# Nanobody substitutions against a Streptomyces LuxR C-terminal-related transcriptional regulator

Target sequence: MPARPGPAASHPTPAQVKIVGKLAQGLSTSKAAAELGLSEGTVANQMSHGNRRAGVRHRHALVHACYVTEQLPRPEPTASPPGGIDDTETKILWSLALDGTYAEIAQHCGLPHDAMKKRIRALRARWGAEHDPHLIALGWMFGVLDGSYGTGGDQVA

Starting nanobody, numbered sequentially along the chain: DVQLVESGGGVVQPGGSLRLSCVASGYTSVIYLIGWYRQAPGKEREKVAHIIGGKLGDYADSAKGRFTISRDESKNTVYLQMNSLRPEDTAAYYCRAVERGSRKTYWGQGTLVTVSS

This is the structural model for those sequences.
Amino acid sequence: MPARPGPAASHPTPAQVKIVGKLAQGLSTSKAAAELGLSEGTVANQMSHGNRRAGVRHRHALVHACYVTEQLPRPEPTASPPGGIDDTETKILWSLALDGTYAEIAQHCGLPHDAMKKRIRALRARWGAEHDPHLIALGWMFGVLDGSYGTGGDQVA
Amino acid sequence: DVQLVESGGGVVQPGGSLRLSCVASGYTSVIYLIGWYRQAPGKEREKVAHIIGGKLGDYADSAKGRFTISRDESKNTVYLQMNSLRPEDTAAYYCRAVERGSRKTYWGQGTLVTVSS
């Protein structure tokens, strides 16, 4: 039997997924730590390790990855986004979910960096998002994000 | 730009195995997600498996337990090990990459897998 290839992929641990779930609910790291009986330092270390295991750089991208892989149950999108969402905000939200830095997002959207940050702040305020991980969870709840990675309009070359 | 080249397709009997390869070249540091889709004749193209963020595997239900996706970072290559192949696995298999921070997508040319006795 040929040797197995090295690990094909890795997943955040169940303990890490519990923390991701608390962030997806909008809890701060201090409140997540309190609810889970952990120190804030442990939460920070676990999120850093979870990012590394999933190959992402940002906690909000880790939330998205956990929904895609169904390590977190995907919300059923039953409501429209409050105040709607425009094409630029949709691009920003998807860019965050796909682990983009603010610089990469600004470049992709063709916006000055400060204008992009202003759009993110406005979107968070409109949707009541406590932080970017919560914003991603709300994106799933409102049906703006899903597991498609933008294959809508998929065309065979 | 990123270029993707598939290889490893062929004809195999039911129960057999094949290993597909996708070699990425160009500006590969931008890749967030890379993996495999397939399209059977008369069917829509469907996900088979991805590596997200370079490490996190994501499998379609039809692939779980039979197919394994893996990556050799030193060769910029993604593999799909397909075991216990069935006639319904017959399709053109395409490598796909998605750019970090955007939904810009790159496709390979495809490699044909035929499972028949």

Nothing was measured in a laboratory: every structure and every outcome was a computational prediction.

## I51L, G53V and R100M

In the binder's CDR2, I51 grazed target A8, and G53 grazed target A54, G55 and V56. R100, in CDR3, lay against target D99, near the like-charged R57. Together the substitutions were predicted to be severely damaging, and no reliable complex emerged. Valine may have crowded a site suited to glycine, although its effect was not isolated.

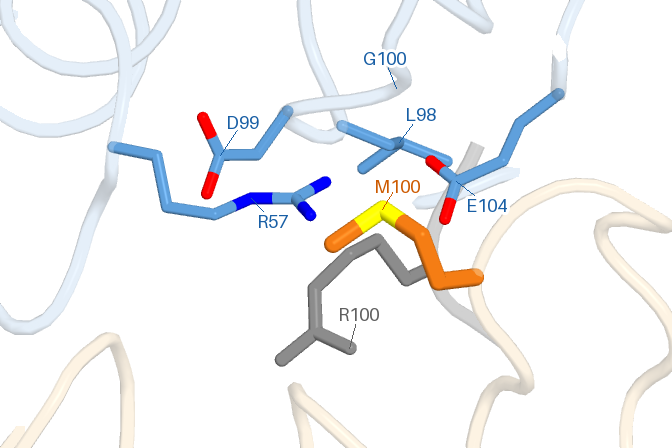
R100M overlaid on the parent pose, with the old side chain gray, the new one orange, and target residues including R57 and D99 blue. These views use one predicted model apiece and draw its polar contacts as dashes; the description keeps to bonds found in a majority of the models.

## Y32N, L56T, E99D and S102A

Y32, in CDR1, touched target L98, D99 and Y149, while L56 nestled among target H11, A54, A65 and T69. E99 brushed target L98, and S102 met target H108. This design was predicted to be highly damaging and could not be placed with confidence. Exchanging an aromatic ring and a leucine for small polar groups probably sacrificed nonpolar contact.

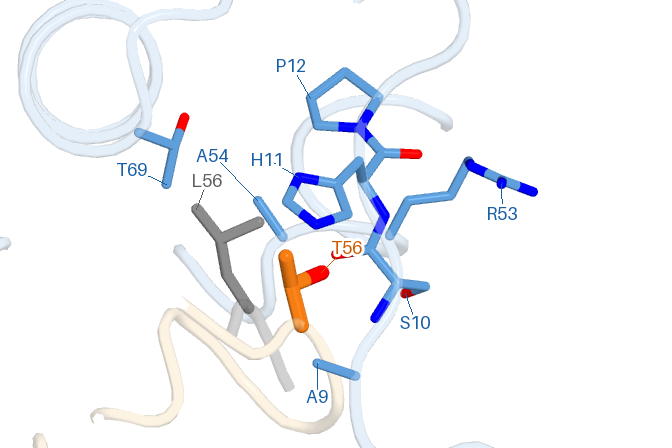
L56T overlaid on the parent pose near target H11, A54 and T69.

## Y32F and V98I

Y32 rested against target L98, D99 and Y149, whereas V98, in CDR3, only just reached target L98. The pair was predicted to be advantageous and became the parent sequence. F32 touched target V56, L98 and D99, and I98 settled against target L98 and Y149. Removing a hydroxyl and adding a carbon both plausibly suited this hydrophobic patch.

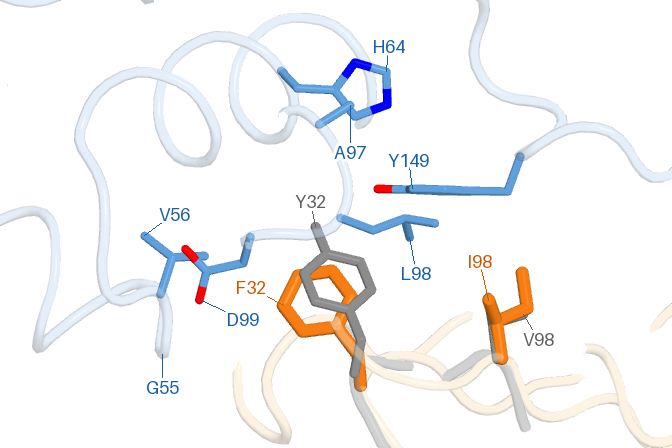
Y32F and V98I beside target V56, L98, D99 and Y149.

## I52V, G53K, L56F and R103I

I52 contacted target V68, G53 skirted target A54 and G55, and L56 met target H11, A54 and T69. R103 lay along target W94 and L98. The combination was predicted to be severely damaging, leaving no dependable binding arrangement. Added bulk at binder positions 53 and 56, or the lost charge at 103, could have been responsible.

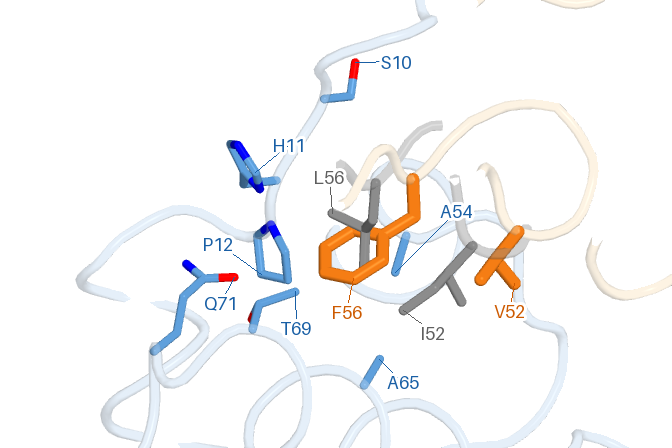
L56F and I52V near target H11, A54, A65 and T69.

## V30S, D58S and G101N

V30 had no persistent target contact, and D58 touched target V68 and T69. The backbone of G101 hydrogen-bonded to target S95 and L98. These substitutions were predicted to be tolerated, with no net gain, and were not retained. N101 added hydrogen bonds to target S95 and the E104 backbone, while S58 still met target T69. Lost contacts at binder F32, Y37 and I98 may have offset the additions.

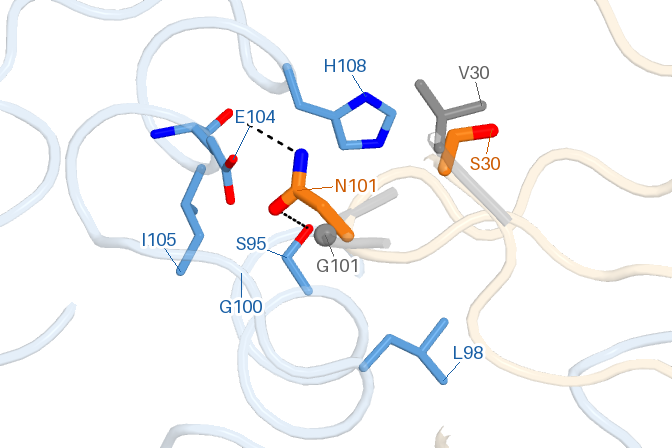
G101N and V30S, with target S95, L98, G100 and E104.

## F32Y, G53E, K55A and I98S

F32 and I98 shared target L98, with F32 also reaching V56 and D99, and I98 reaching Y149. G53 and K55 bordered target A54 and G55, and the K55 backbone bonded to target S10. Heavily damaging was the prediction, and no credible complex formed. The design made the hydrophobic patch's partners more polar and again replaced binder G53, and either could explain the result.

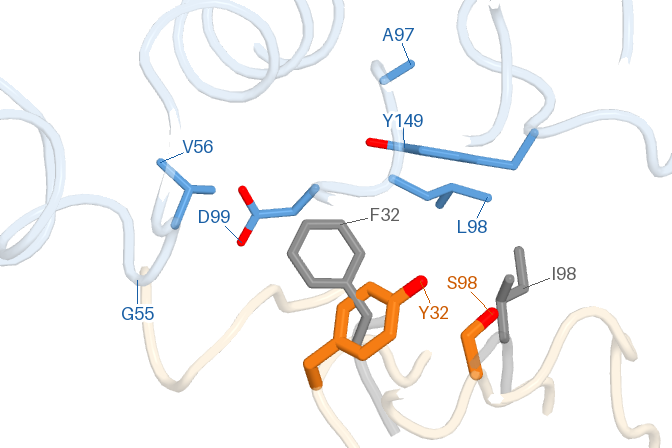
F32Y and I98S overlaid on the parent pose near target V56, L98 and Y149.

## K55S and G57T

K55 lay against target A54 and G55 and bonded through its backbone to target S10. G57 lightly touched target H11 and T69. The pair was predicted to be tolerated, and the parent sequence stood. S55 hydrogen-bonded to the target R53 backbone, while T57 remained peripheral. Lysine's length and charge appeared dispensable here.

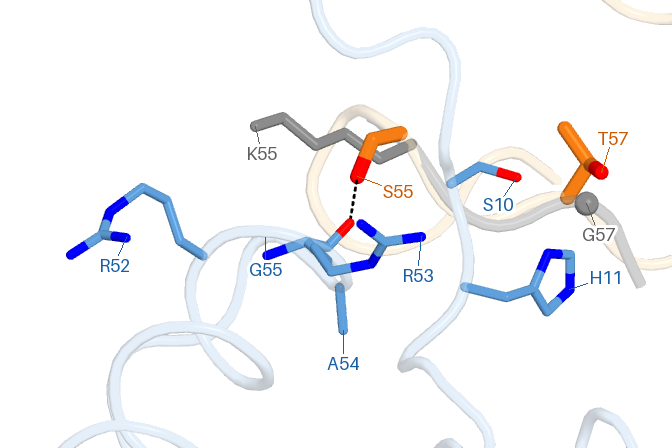
K55S and G57T near target S10, H11 and R53.

## K55S and R103K

The replacement of K55, beside target S10, A54 and G55, was now paired with that of R103, which ran along target W94 and L98. This design too was predicted to be tolerated and was not adopted. S55 touched target A9 and bonded to the S10 backbone. K103 preserved the arginine's contacts, probably because both residues offer a long hydrocarbon stem with a charged tip.

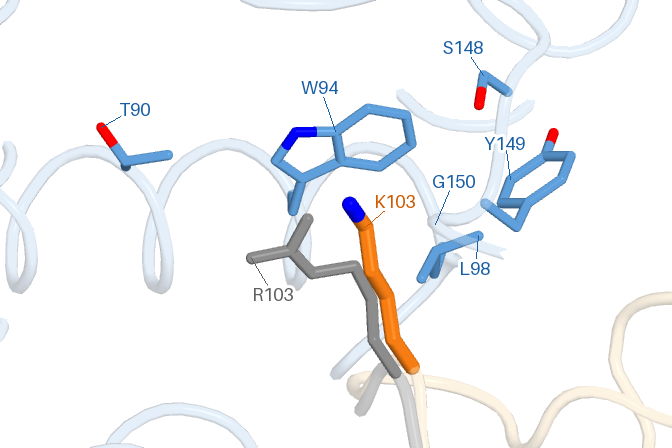
R103K beside target W94, L98 and Y149.

## G57T, G101N and S102T

G57 skimmed target H11 and T69, G101 made backbone bonds to target S95 and L98, and S102 leaned on target H108. The set was predicted to be advantageous and was carried forward. The T57 backbone bonded to target H11, and T102 stayed against target H108. N101 kept the backbone bonds, touched target G100 and E104, and added bonds to S95 and the E104 backbone. G57T and G101N had each appeared in neutral designs, so the gain may have come from their combination, from threonine's extra methyl at 102, or both.

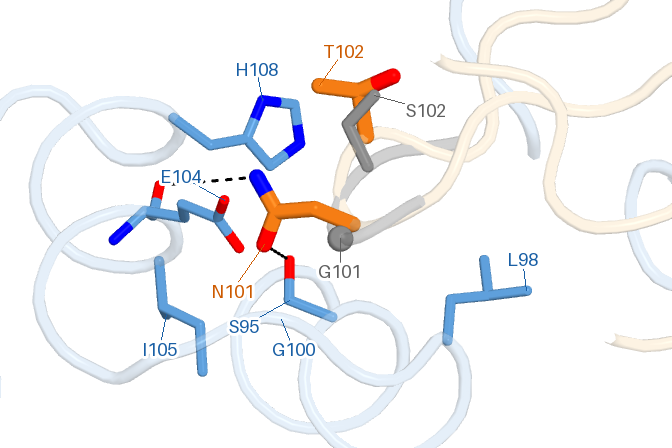
G101N and S102T among target S95, L98, E104 and H108.

## K55Y, T102H and R103L

In the new parent sequence, K55 touched target G55 and bonded to the target R52 backbone. T102 met target H108, and R103 spanned target W94, L98 and Y149. These changes were predicted to be severely damaging, and the binder found no convincing position. The added rings may have fitted poorly, and leucine lacked arginine's reach and charge.

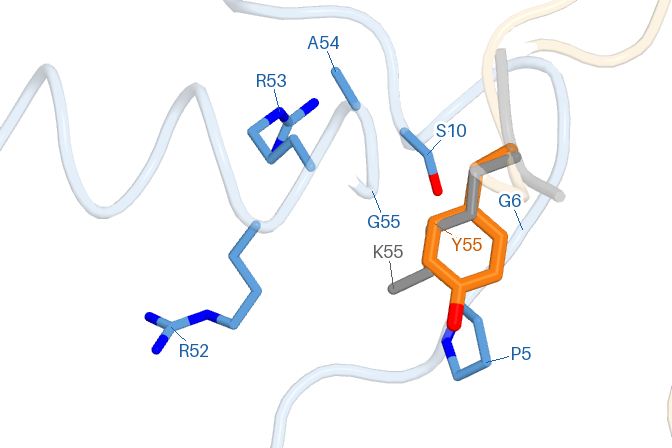
K55Y near target S10, R52, R53 and G55.

## I52V, K55S, D58S and R103K

I52 lay against target V68, which D58 brushed along with T69. K55 engaged target R52 and G55, and R103 covered target W94, L98 and Y149. The four substitutions were predicted to be advantageous, giving a new parent sequence. V52 and S58 met target T69, S55 touched target S10 and bonded to the R53 backbone, and K103 kept the arginine's partners. Binder L56 exchanged target H11 for P12 and R53, while binder F32 exchanged target D99 for H64. Smaller side chains may have let CDR2 seat more closely, though none could be credited alone.

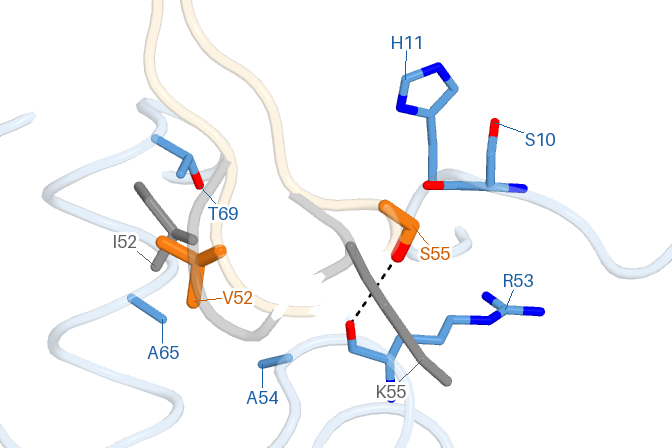
K55S and I52V near target S10, R53, A65 and T69.

## H50K, T57H, R100Q and N101Q

H50 faintly touched target V68, G147 and D154, and the T57 backbone bonded to target Q71. R100 formed a salt bridge with target D99, and N101 bonded to target S95, L98 and E104. This design was predicted to be very damaging, with no trustworthy complex. Glutamine could not supply the salt bridge and may have been too long at 101.

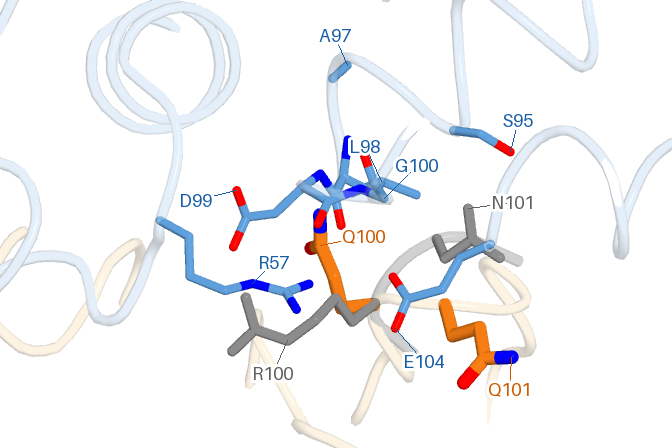
N101Q and R100Q overlaid on the parent pose near target S95, D99 and E104.

## E99Y and K103L

E99 made only glancing contact with target L98, while K103 lay across target W94, L98 and Y149. The pair was predicted to be strongly damaging. Both new residues kept the same partners, and although binder L56 lost target R53, the contacts did not explain so large a decline. The removal of the two charges may have mattered.

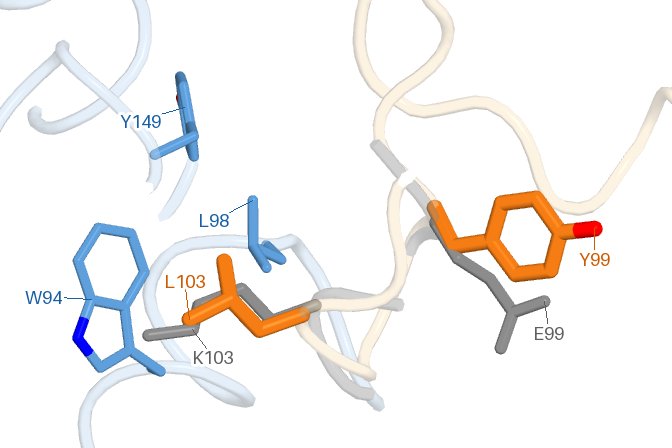
K103L and E99Y beside target W94, L98 and Y149.

## S55K and K103P

S55 touched target S10 and bonded to the R53 backbone, and K103 contacted target W94, L98 and Y149. Replacing them was predicted to be severely damaging. The binder shifted, K55 bonded to the target R52 backbone, and P103 retained only target Y149, which binder R96 lost. Since earlier parent sequences had carried K55, the short, rigid proline was the likelier cause.

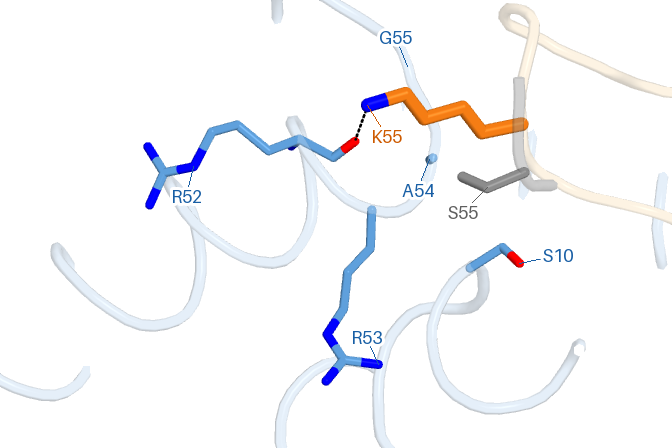
S55K near target S10, R52, R53 and G55.

## T57H, R100M and N101H

T57 bonded to target Q71, R100 paired with target D99, and N101 bonded to target S95, L98 and E104. The prediction was again severely damaging, without a reliable placement. Methionine removed the charge pairing, and histidine may have been unable to reproduce asparagine's bonding geometry.

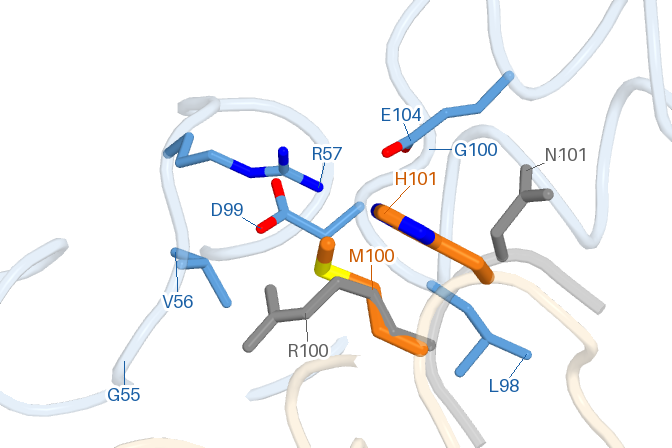
N101H and R100M overlaid on the parent pose near target R57, D99 and E104.

## F32M, H50Y and K103Y

F32 sat among target V56, H64, A65 and L98, and H50 grazed target V68, G147 and D154. K103 rested on target W94, L98 and Y149. The design was predicted to be highly damaging. In a shifted pose, Y50 touched target V68 and Y149 and bonded to the G147 backbone. However, M32 held only target L98 and D99, Y103 lost target Y149, and binder V52 and S58 left target T69. The new contacts apparently did not compensate for those displaced.

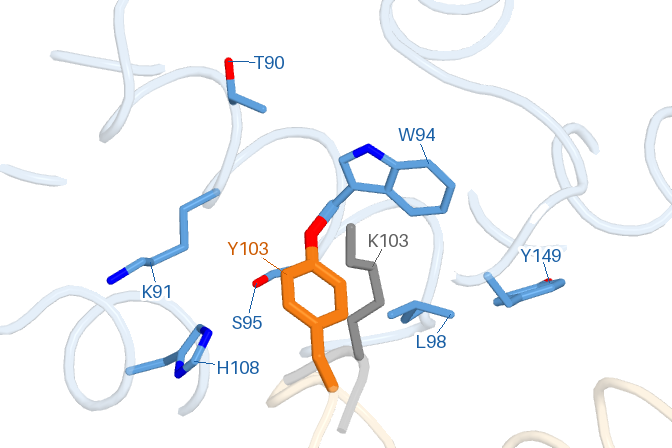
K103Y near target W94, L98 and Y149.

## N101Q and K103R

N101 hydrogen-bonded to target S95, L98 and E104, and K103 lay against target W94, L98 and Y149. Although conservative, the pair was predicted to be severely damaging. Q101 kept those bonds and reached target H108, and R103 kept the lysine's partners, but binder L56 lost target R53 and binder I98 lost target L98. Arginine had served in earlier parent sequences, so suspicion fell on glutamine's extra length, although the contacts gave no clear explanation.

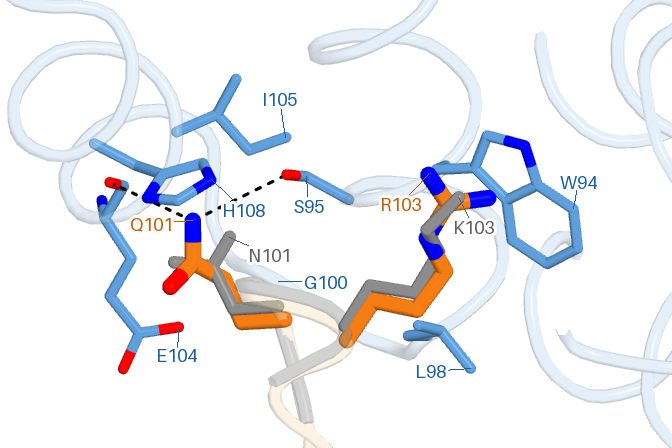
N101Q and K103R among target W94, S95, L98 and E104.

## L33M and N101H

L33, in CDR1, hardly reached target V68 and Y149, while N101 bonded to target S95, L98 and E104. These substitutions were predicted to be strongly damaging. The binder moved, and M33 came against target Y149. H101 kept its backbone bonds but lost asparagine's additional bonds to target S95 and E104, suggesting that the ring was a poor replacement for the small amide.

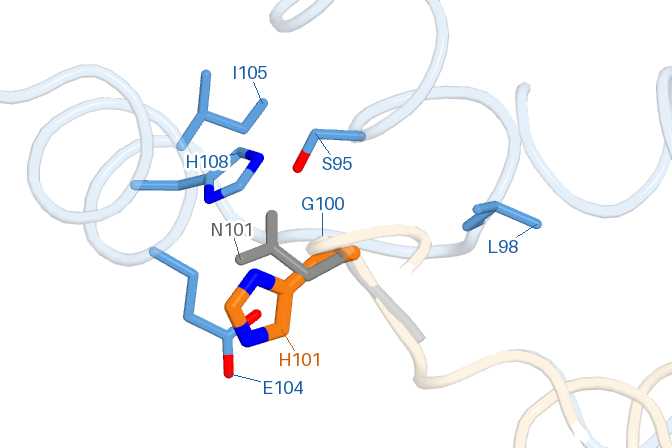
N101H near target S95, L98, G100 and E104.

## What the predictions favored

The best design carried Y32F, I52V, K55S, G57T, D58S, V98I, G101N, S102T and R103K. Its interface was confidently modelled and was predicted to be far better than that of the starting nanobody.

Final sequence: DVQLVESGGGVVQPGGSLRLSCVASGYTSVIFLIGWYRQAPGKEREKVAHIVGGSLTSYADSAKGRFTISRDESKNTVYLQMNSLRPEDTAAYYCRAIERNTKKTYWGQGTLVTVSS

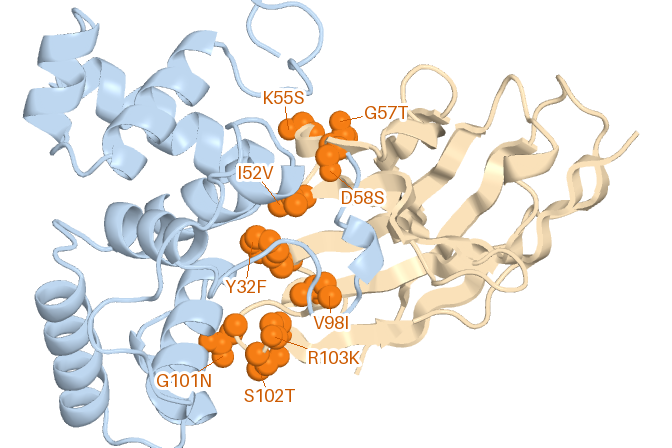
The final complex, with the target pale blue, the binder pale orange and the substituted side chains as orange spheres.

The predictions favored hydrophobic side chains around target L98: F32, which also reached target V56, H64 and A65, and I98, which reached target Y149. In CDR2 they favored L56 against target A54, A65 and T69, surrounded by compact residues: V52, S55, T57, S58 and G53, whose backbone bonded to that of target A54.

In CDR3 they favored R100 opposite target D99, the short amide of N101 between target S95 and E104, and T102 against target H108. Position 103 suited a long, positive side chain, lysine or arginine, across target W94, L98 and Y149. Unchanged binder residues added support: R96 bonded to the backbone of target S148 and Y149, Y37 touched target T151, and K47 formed a salt bridge with target D154.

The predictions disfavored designs that replaced binder G53 or L56, removed the positive charge at 100 or 103, or put glutamine or histidine at 101. Because substitutions always came in groups, these were recurring associations rather than isolated effects.